The target is a hemerythrin-like domain-containing protein from Mortierellaceae.

Target sequence: MNNFHKAYYDHLVAIHNRLRYELRHCLHTLPNCSQQSSLRSTLHKVLQFSSHLQGHHDLEEAIIFPAFAKVTDISHWSHSHEELHSTLDKVRMLARDGLDQKVEDFTENKSKLVEELQNLSDIVLPHLTDEEVLSHPSETIKLWPTEKDMRRAFPWM

Starting minibinder sequence: MSKVEQGQLVVKKLAEESPGMTDAEVEAERAKLQRLIAQAEGEVAAMPESDDDYMLFKGDVEFLKLQAIFVIYKVVGARNQ

This is the structural model for those sequences.
Amino acid sequence: MNNFHKAYYDHLVAIHNRLRYELRHCLHTLPNCSQQSSLRSTLHKVLQFSSHLQGHHDLEEAIIFPAFAKVTDISHWSHSHEELHSTLDKVRMLARDGLDQKVEDFTENKSKLVEELQNLSDIVLPHLTDEEVLSHPSETIKLWPTEKDMRRAFPWM
Amino acid sequence: MSKVEQGQLVVKKLAEESPGMTDAEVEAERAKLQRLIAQAEGEVAAMPESDDDYMLFKGDVEFLKLQAIFVIYKVVGARNQ
């Protein structure tokens, strides 16, 4: 029998670790793409990561953040999400455009995409850690003292 | 196609096509999604936690579960108006 405080946290960490892996993988592979097939493969991975990050953030803004906001201040989480929107849009745009280009024609925009991914990383990685700190069971027990209280705050989980 | 990938297709179908589906059709897709998640969870449970792929596959399954929660939340909300 899993305590809901722990189950929630383990779920969050599993999601965040997948996002960390995908982002770090993109940052390590993209600068070294010198062949058309490796560039296209990596650009698809960038788009996949961007979709996963957007989907996670959409759910957080729609249902997770409102539940936390009733019991604690999460304005710094909301601010982090606001900061990343334009950068994520730039990442998505550059990656999509690259899928229609030859590798030799993408060199400058590849450098721009790497820069935007790094900018995104500088916002996202600390933000994921900040969410995990407050979502740890030792903290969420202070917000929802019983498993029943926390289940009531997250009825769809 | 993996269980996670199959689940993602069900999520997409529910997100895009549910307004035109009967309640029975929505429930059939919801049940299918839960079976795929359960199967994927069983595959994770069979993996050693020390396996390098364990954390990645567990993350994929947990992300599918998140997507499932969100799409069902939106579908239920739209039908209860």
């Amino acid at each position: 029998m899993n305590n809901f405080h722990k189950a929630y946290y383990d779920h969050l960490v599993a999601i965040h670790n997948r996002l960390r892996y995908e982002l770090r993988h993109c940052l390590h592979t993209l600068p070294n793409c010198s062949q058309q097939s490796s560039l296209r493969s990596t650009l698809h991975k960038v788009l996949q990561f961007s979709s996963h990050l957007q989907g996670h953030h959409d759910l957080e803004e729609a249902i997770i953040f409102p539940a936390f906001a009733k019991v604690t201040d999460i304005s710094h989480w909301s601010h982090s999400h606001e900061e990343l929107h334009s950068t994520l849009d730039k990442v998505r745009m550059l990656a999509r455009d690259g899928l229609d280009q030859k590798v030799e024609d993408f060199t400058e925009n590849k450098s721009k995409l790497v820069e935007e991914l790094q900018n995104l990383s500088d916002i996202v990685l600390p933000h994921l850690t900040d969410e995990e700190v407050l979502s740890h069971p030792s903290e969420t027990i202070k917000l929802w003292p019983t498993e029943k209280d926390m289940r009531r705050a997250f009825p769809w989980m | 196609m993996s269980k996670v990938e199959q689940g993602q297709l069900v999520v997409k179908k529910l997100a895009e096509e549910s307004p035109g589906m009967t309640d029975a059709e929505v429930e059939a897709e919801r049940a299918k999604l839960q079976r795929l998640i359960a199967q994927a969870e069983g595959e994770v449970a069979a993996m050693p936690e020390s396996d390098d792929d364990y954390m990645l596959f567990k993350g994929d399954v947990e992300f599918l579960k998140l997507q499932a929660i969100f799409v069902i939340y939106k579908v239920v909300g739209a039908r209860n108006q």

Every structure described here, and every gain, loss or lack of change, is a computational estimate rather than a measurement.

What happens with the mutation E62A? The binder's E62, on helix 3, donates its long acidic side chain to a patch formed by the target's H11, A14 and I15, and shares a hydrogen bond with H11.

Result: The modelled interface improves, and this variant becomes the incumbent, the best design so far and the basis for further mutations. Alanine still rests against A14 and I15 and bonds to H11 through its backbone, while the binder's L56 gains a backbone hydrogen bond to the target's R18. A small side chain may let the helix settle more comfortably.

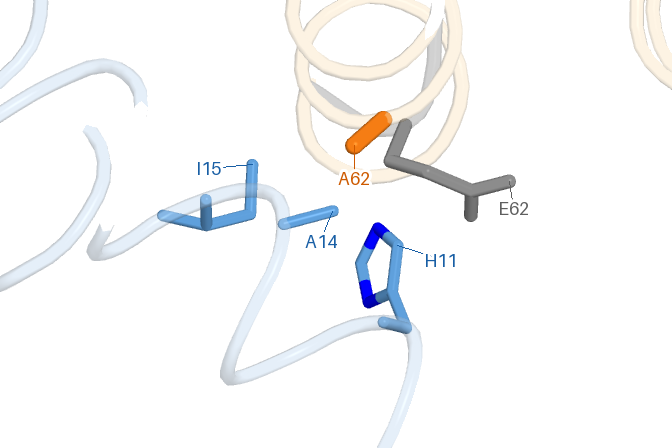
E62A beside the target's H11, A14 and I15, with the old side chain in gray, the new one in orange and target residues in blue. Throughout, dashed lines are the polar contacts of just the one model drawn; the text goes by what most predictions agree on, which may be fewer bonds.

How does the binder respond to I69V? Its I69, on helix 3, lies against the target's L59, W156 and M157, and valine is also branched but one carbon smaller.

Result: The variant scores far below the incumbent, and its placement on the target is uncertain. This hydrophobic patch plausibly needs the full reach of isoleucine.

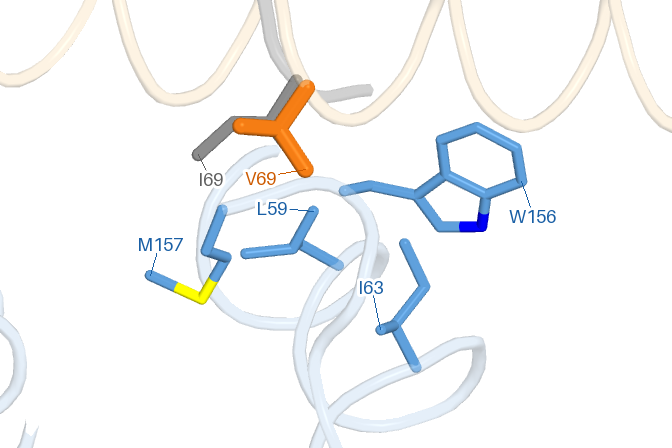
I69V with the target's L59, I63, W156 and M157.

What does an added hydroxyl do in F63Y? The binder's F63, also on helix 3, sits among the target's I15, R18, L19 and H52.

Result: The predicted effect is strongly negative, and no reliable bound arrangement emerges. The site may lack room for a longer side chain, or a partner for a buried hydroxyl.

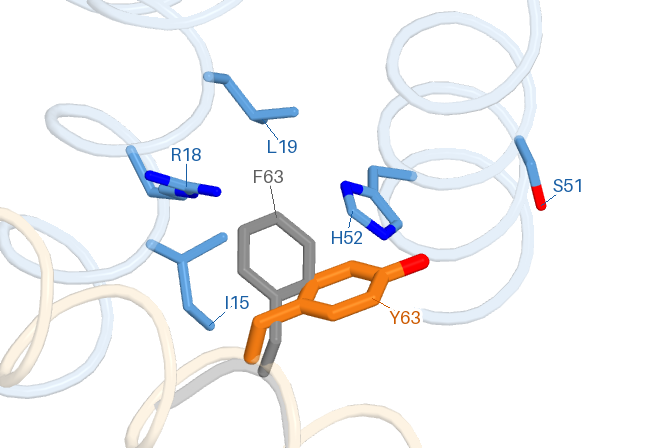
F63Y among the target's I15, R18, L19, S51 and H52.

What about R30I, over on the binder's helix 2? It replaces a charged residue that has no consistent contact with the target by a hydrophobic one.

Result: This variant is inferior by the score. Isoleucine makes no lasting contact either, so the interface offers no explanation; an effect on the binder's own fold is possible.

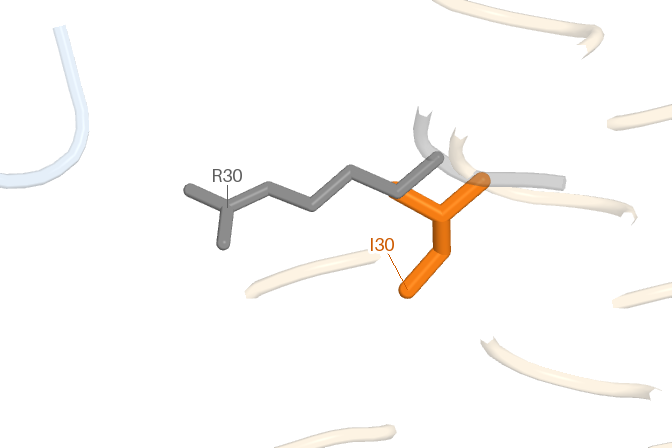
R30I on the binder, with no target residue near enough to be drawn.

How does D60E fare? The binder's D60, on helix 3, forms a salt bridge with the target's R18, and glutamate carries the same charge one carbon farther out.

Result: The modelled interface deteriorates sharply, and the binder can no longer be placed with confidence. Since the charge is unchanged, the pairing with R18 probably depends on where the carboxylate is held.

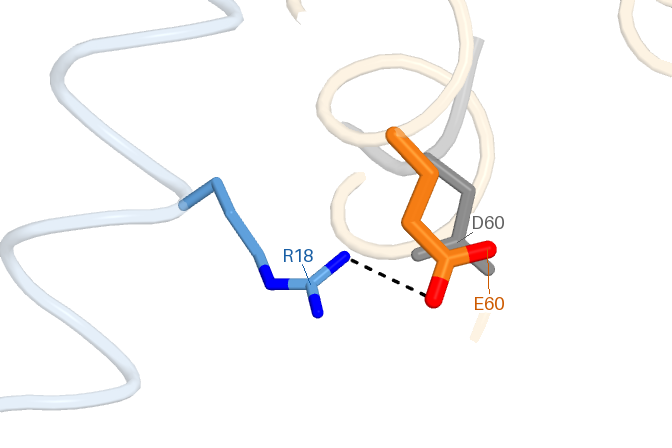
D60E next to the target's R18.

What follows from K65Q? The binder's K65 leans on the target's H11 from helix 3, and glutamine swaps its positive charge for a neutral amide.

Result: The mutation is predicted to destabilize the complex greatly. There is no dependable model of how this variant sits, and the lysine's contact with H11 does not account for so large an effect.

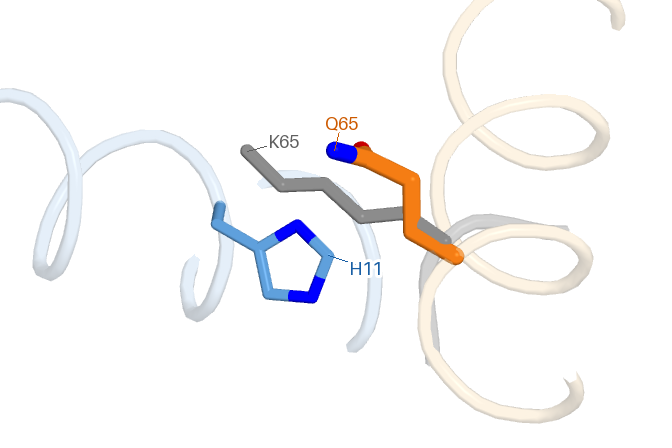
K65Q next to the target's H11.

And if L66D puts an acid in place of a leucine? The binder's L66, on helix 3, touches the target's I15, H56 and L59.

Result: The variant scores above the incumbent and replaces it, so E62A and L66D both go forward. Aspartate hydrogen-bonds to the target's H11 and H56 while staying against I15 and L59, although the binder's A62 loses its backbone bond to H11. Histidines can donate hydrogen bonds to a carboxylate, which likely explains why an acid suits this partly hydrophobic spot.

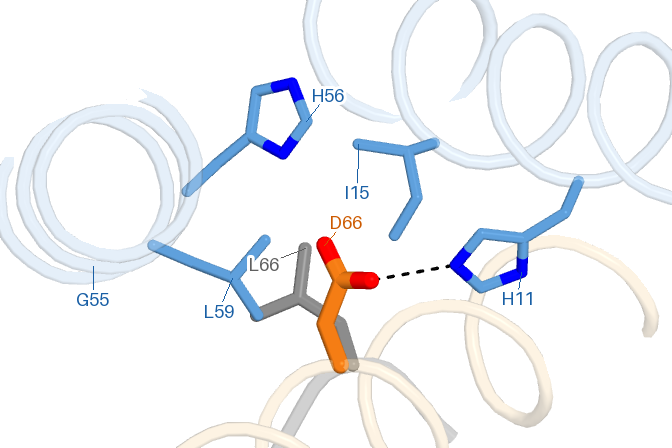
L66D amid the target's H11, I15, G55, H56 and L59.

What comes of D60F? Here an aromatic ring takes the place of the binder aspartate that pairs with the target's R18.

Result: By the score, the variant is far inferior. Phenylalanine only grazes the target's R18 and E22. The binder's F63 picks up a contact with E22, but its L56 loses the backbone bond to R18 and the contact with the target's Y21, and its K65 leaves H11. Together with D60E, this suggests that the short salt bridge positions this stretch of helix.

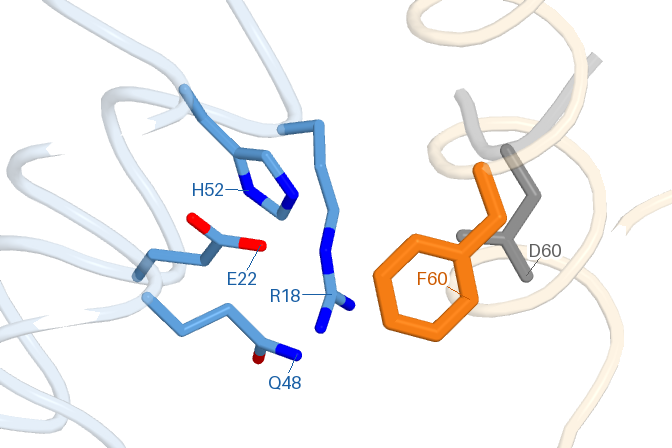
D60F with the target's R18, E22, Q48 and H52.

How does A62L compare? The binder's A62 rests on the target's A14 and I15, and leucine offers them a larger nonpolar group.

Result: The predicted effect is negative. Leucine keeps A14 but not I15, and the binder's L56 comes away from the target's R18 and Y21. New contacts appear, a backbone hydrogen bond from binder M55 to R18 and packing of binder F63 against target E22. The extra bulk seems to shift the helix.

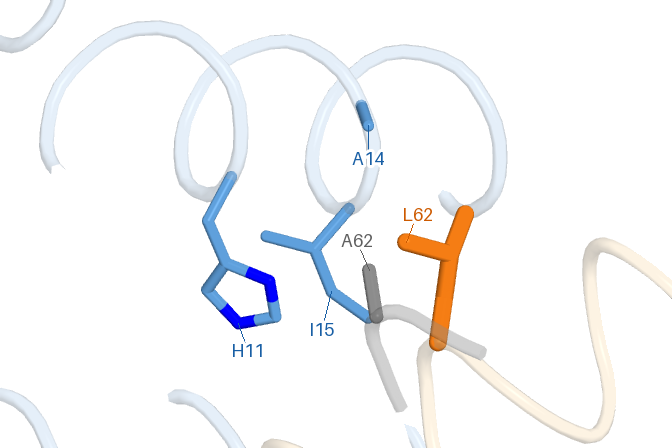
A62L beside the target's H11, A14 and I15.

What is the effect of M55R? The binder's M55, early in helix 3, lies against the target's N17 and Y21, and arginine brings a positive charge there.

Result: The variant scores about level with the incumbent, which stays. Arginine finds no stable contact with the target, so the methionine's packing probably contributes little.

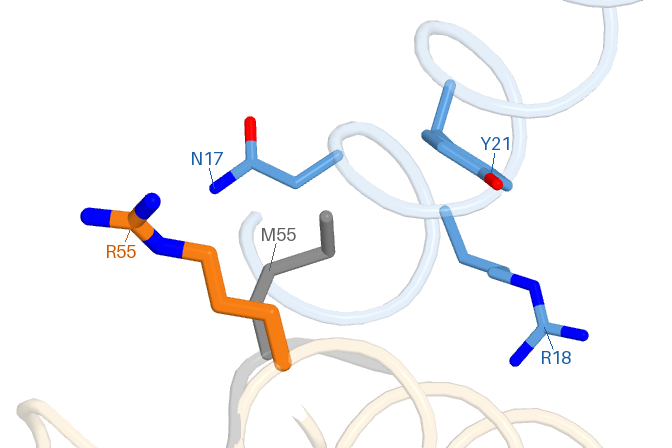
M55R near the target's N17, R18 and Y21.

What of its neighbor, with L56H? The binder's L56 touches the target's R18 and Y21 and makes a backbone hydrogen bond to R18.

Result: The predicted effect is neutral, and leucine is retained. The histidine gives up the packing but preserves the hydrogen bond. A bond made through the backbone needs no particular side chain, which may explain the tolerance.

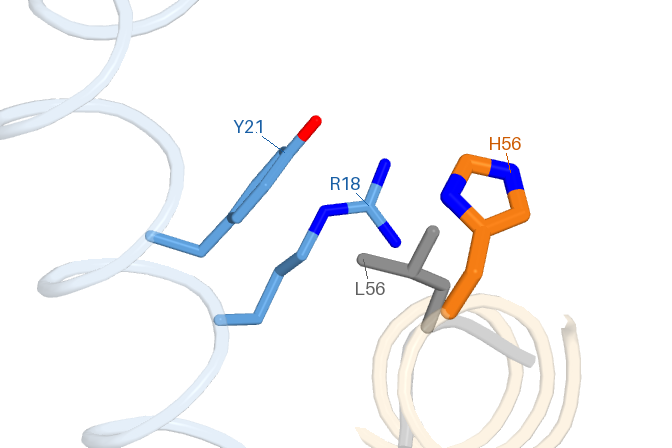
L56H near the target's R18 and Y21.

Where does D66I rank? The binder's D66 hydrogen-bonds to the target's H11 and H56 and touches I15 and L59, while isoleucine is branched and nonpolar.

Result: It scores far below the incumbent. Isoleucine contacts I15, H56 and L59, as leucine did, but the hydrogen bonds are gone, and the binder's F70 loses touch with the target's A62. The comparison supports the idea that the histidines favor a polar partner over hydrophobic cover alone.

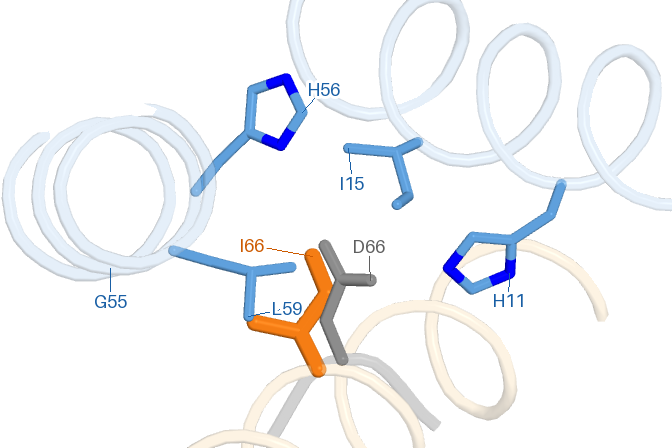
D66I amid the target's H11, I15, G55, H56 and L59.

What happens when Y73A trims a ring to a methyl group? The binder's Y73, late in helix 3, spans the target's A62, I63 and W156.

Result: The modelled interface deteriorates. Alanine still meets W156, in a target loop, but no longer reaches the target helix carrying A62 and I63. That lost coverage is the likely cost.

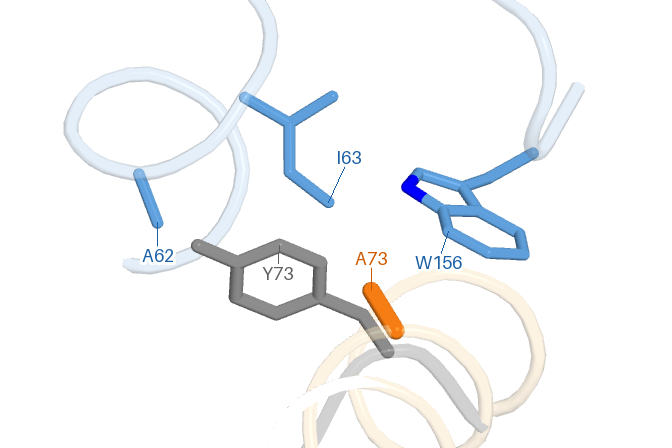
Y73A with the target's A62, I63 and W156.

How does K65T turn out? The binder lysine that rests on the target's H11 becomes a short, branched, uncharged residue.

Result: The modelled interface is essentially as good as before, and the incumbent stands. Threonine also touches H11, so a positive charge appears unnecessary here, at least with the binder's D66 present.

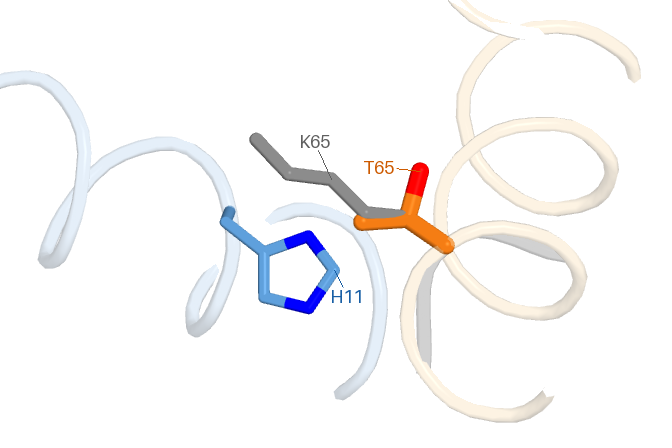
K65T next to the target's H11.

What does A62E do, now that the binder carries D66? It restores the starting glutamate where alanine contacts the target's A14 and I15.

Result: The reversal is predicted to destabilize the complex. Glutamate keeps those contacts and hydrogen-bonds to the target's H11, but the binder's K65 loses its contact with that histidine. With both glutamate and leucine ranking below alanine, small size seems to matter more here than an added hydrogen bond.

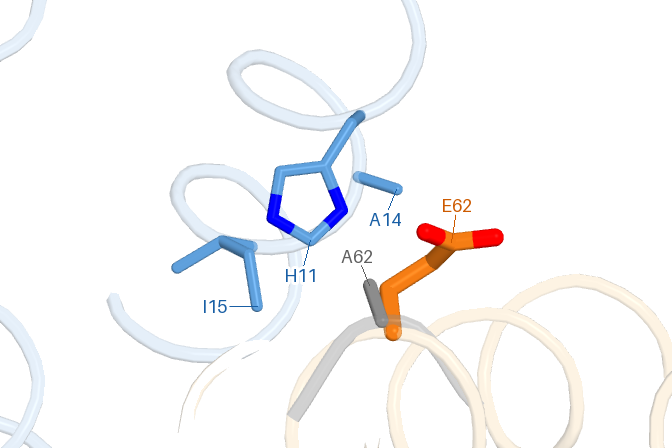
A62E beside the target's H11, A14 and I15.

What should we expect of V76S? The binder's V76, toward the end of helix 3, touches the target's W156, and serine is smaller and polar.

Result: The score hardly moves, and valine stays. Serine remains in contact with W156, suggesting that this edge of the interface does not require a hydrophobic residue.

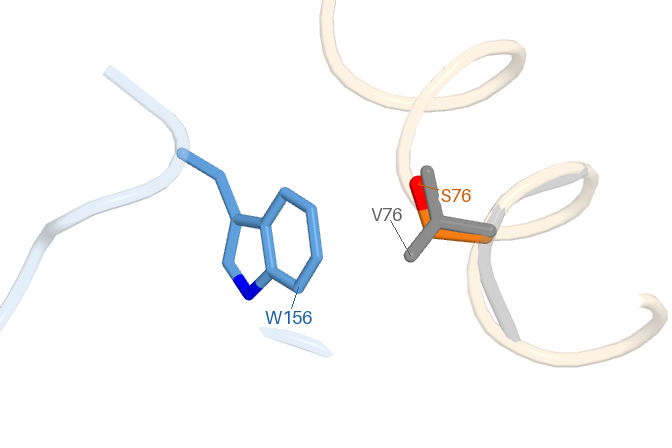
V76S next to the target's W156.

How about Y73R? The binder tyrosine lying across the target's A62, I63 and W156 gives way to a long, flexible, charged side chain.

Result: The variant is neither superior nor inferior by the score, so tyrosine is kept. Arginine contacts the target's I63 and W156. Elsewhere, binder L56 loses its backbone bond to target R18, binder A62 leaves target A14, and binder D66 leaves target I15. Arginine's long hydrocarbon stem may supply the reach that alanine lacks.

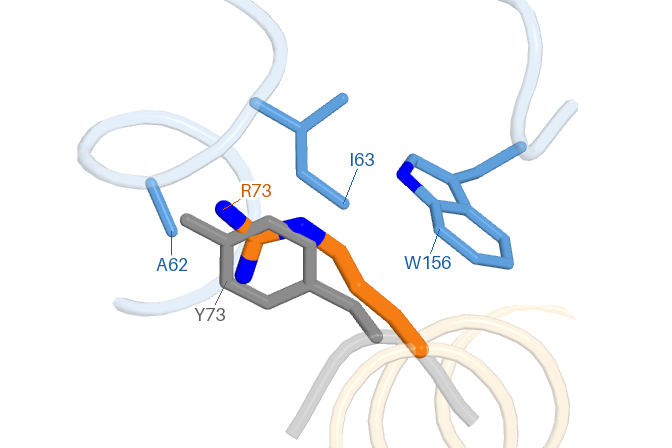
Y73R with the target's A62, I63 and W156.

What does an aromatic ring do in K65Y? Again the residue replaced is the binder lysine against the target's H11.

Result: No real change is predicted, and the mutation is not carried forward. Tyrosine maintains the H11 contact. Such different side chains scoring alike suggests a permissive position and leaves K65Q unexplained, though that variant was made before L66D.

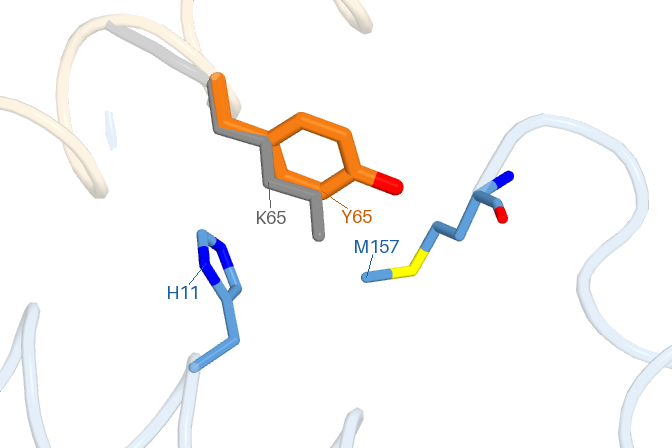
K65Y near the target's H11 and M157.

What happens with F63I? The binder's F63 contacts the target's I15, R18, L19 and H52, and isoleucine exchanges its flat ring for a smaller, branched hydrocarbon.

Result: The modelled interface improves greatly, and the variant becomes the incumbent. Isoleucine holds on to I15, R18 and H52 but not L19. The binder's D66 now also packs against the target's H56, while its L56 stops packing against R18. Isoleucine ranks above phenylalanine, and phenylalanine above tyrosine, so a compact nonpolar group may fit best and let the nearby aspartate sit closer.

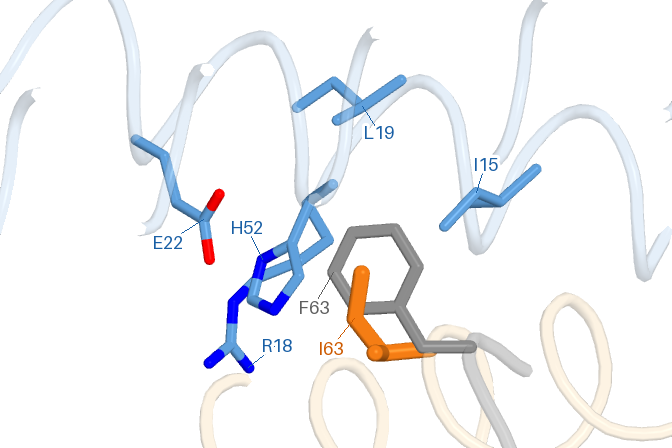
F63I among the target's I15, R18, L19, E22 and H52.

The best design of the series combines E62A, F63I and L66D. It scores far above the start, and its interface is predicted with confidence.

Final sequence: MSKVEQGQLVVKKLAEESPGMTDAEVEAERAKLQRLIAQAEGEVAAMPESDDDYMLFKGDVAILKDQAIFVIYKVVGARNQ

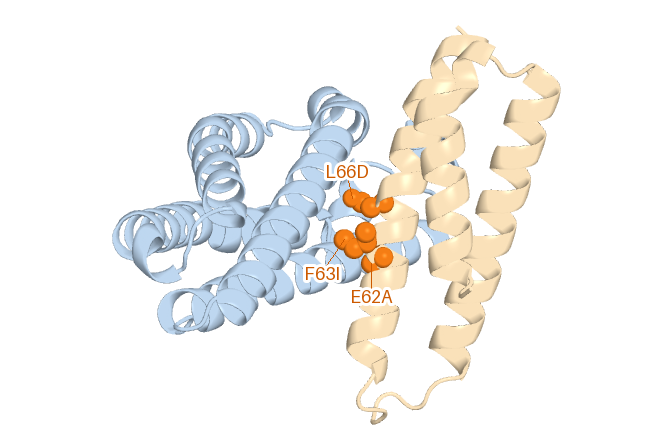
The whole final complex, with the target in pale blue, the binder in pale orange and the side chains that differ from the start as orange spheres.

What, then, does this target want from a binder? The predictions favor an interface carried by helix 3, with short acids at binder positions 60 and 66: one for a salt bridge to the target's R18, the other for hydrogen bonds to its H11 and H56. Between them, they favor a small alanine at 62 against the target's A14 and I15, and a compact isoleucine at 63 against its I15, R18 and H52.

Farther along, the models prefer isoleucine at binder position 69, facing the target's L59, W156 and M157, and a long side chain at 73, tyrosine or arginine, reaching its I63 and W156. The binder's F70 and I72 also make contact, but no variant tests them. Positions 55, 56 and 76 tolerate the substitutions tried, and 65 accepts threonine or tyrosine.

The predictions argue against lengthening or removing the acid at 60, adding bulk at 62, placing an aromatic ring at 63, making 66 hydrophobic, and shortening 69 or 73. They also disfavor K65Q and R30I, for reasons the contacts do not reveal.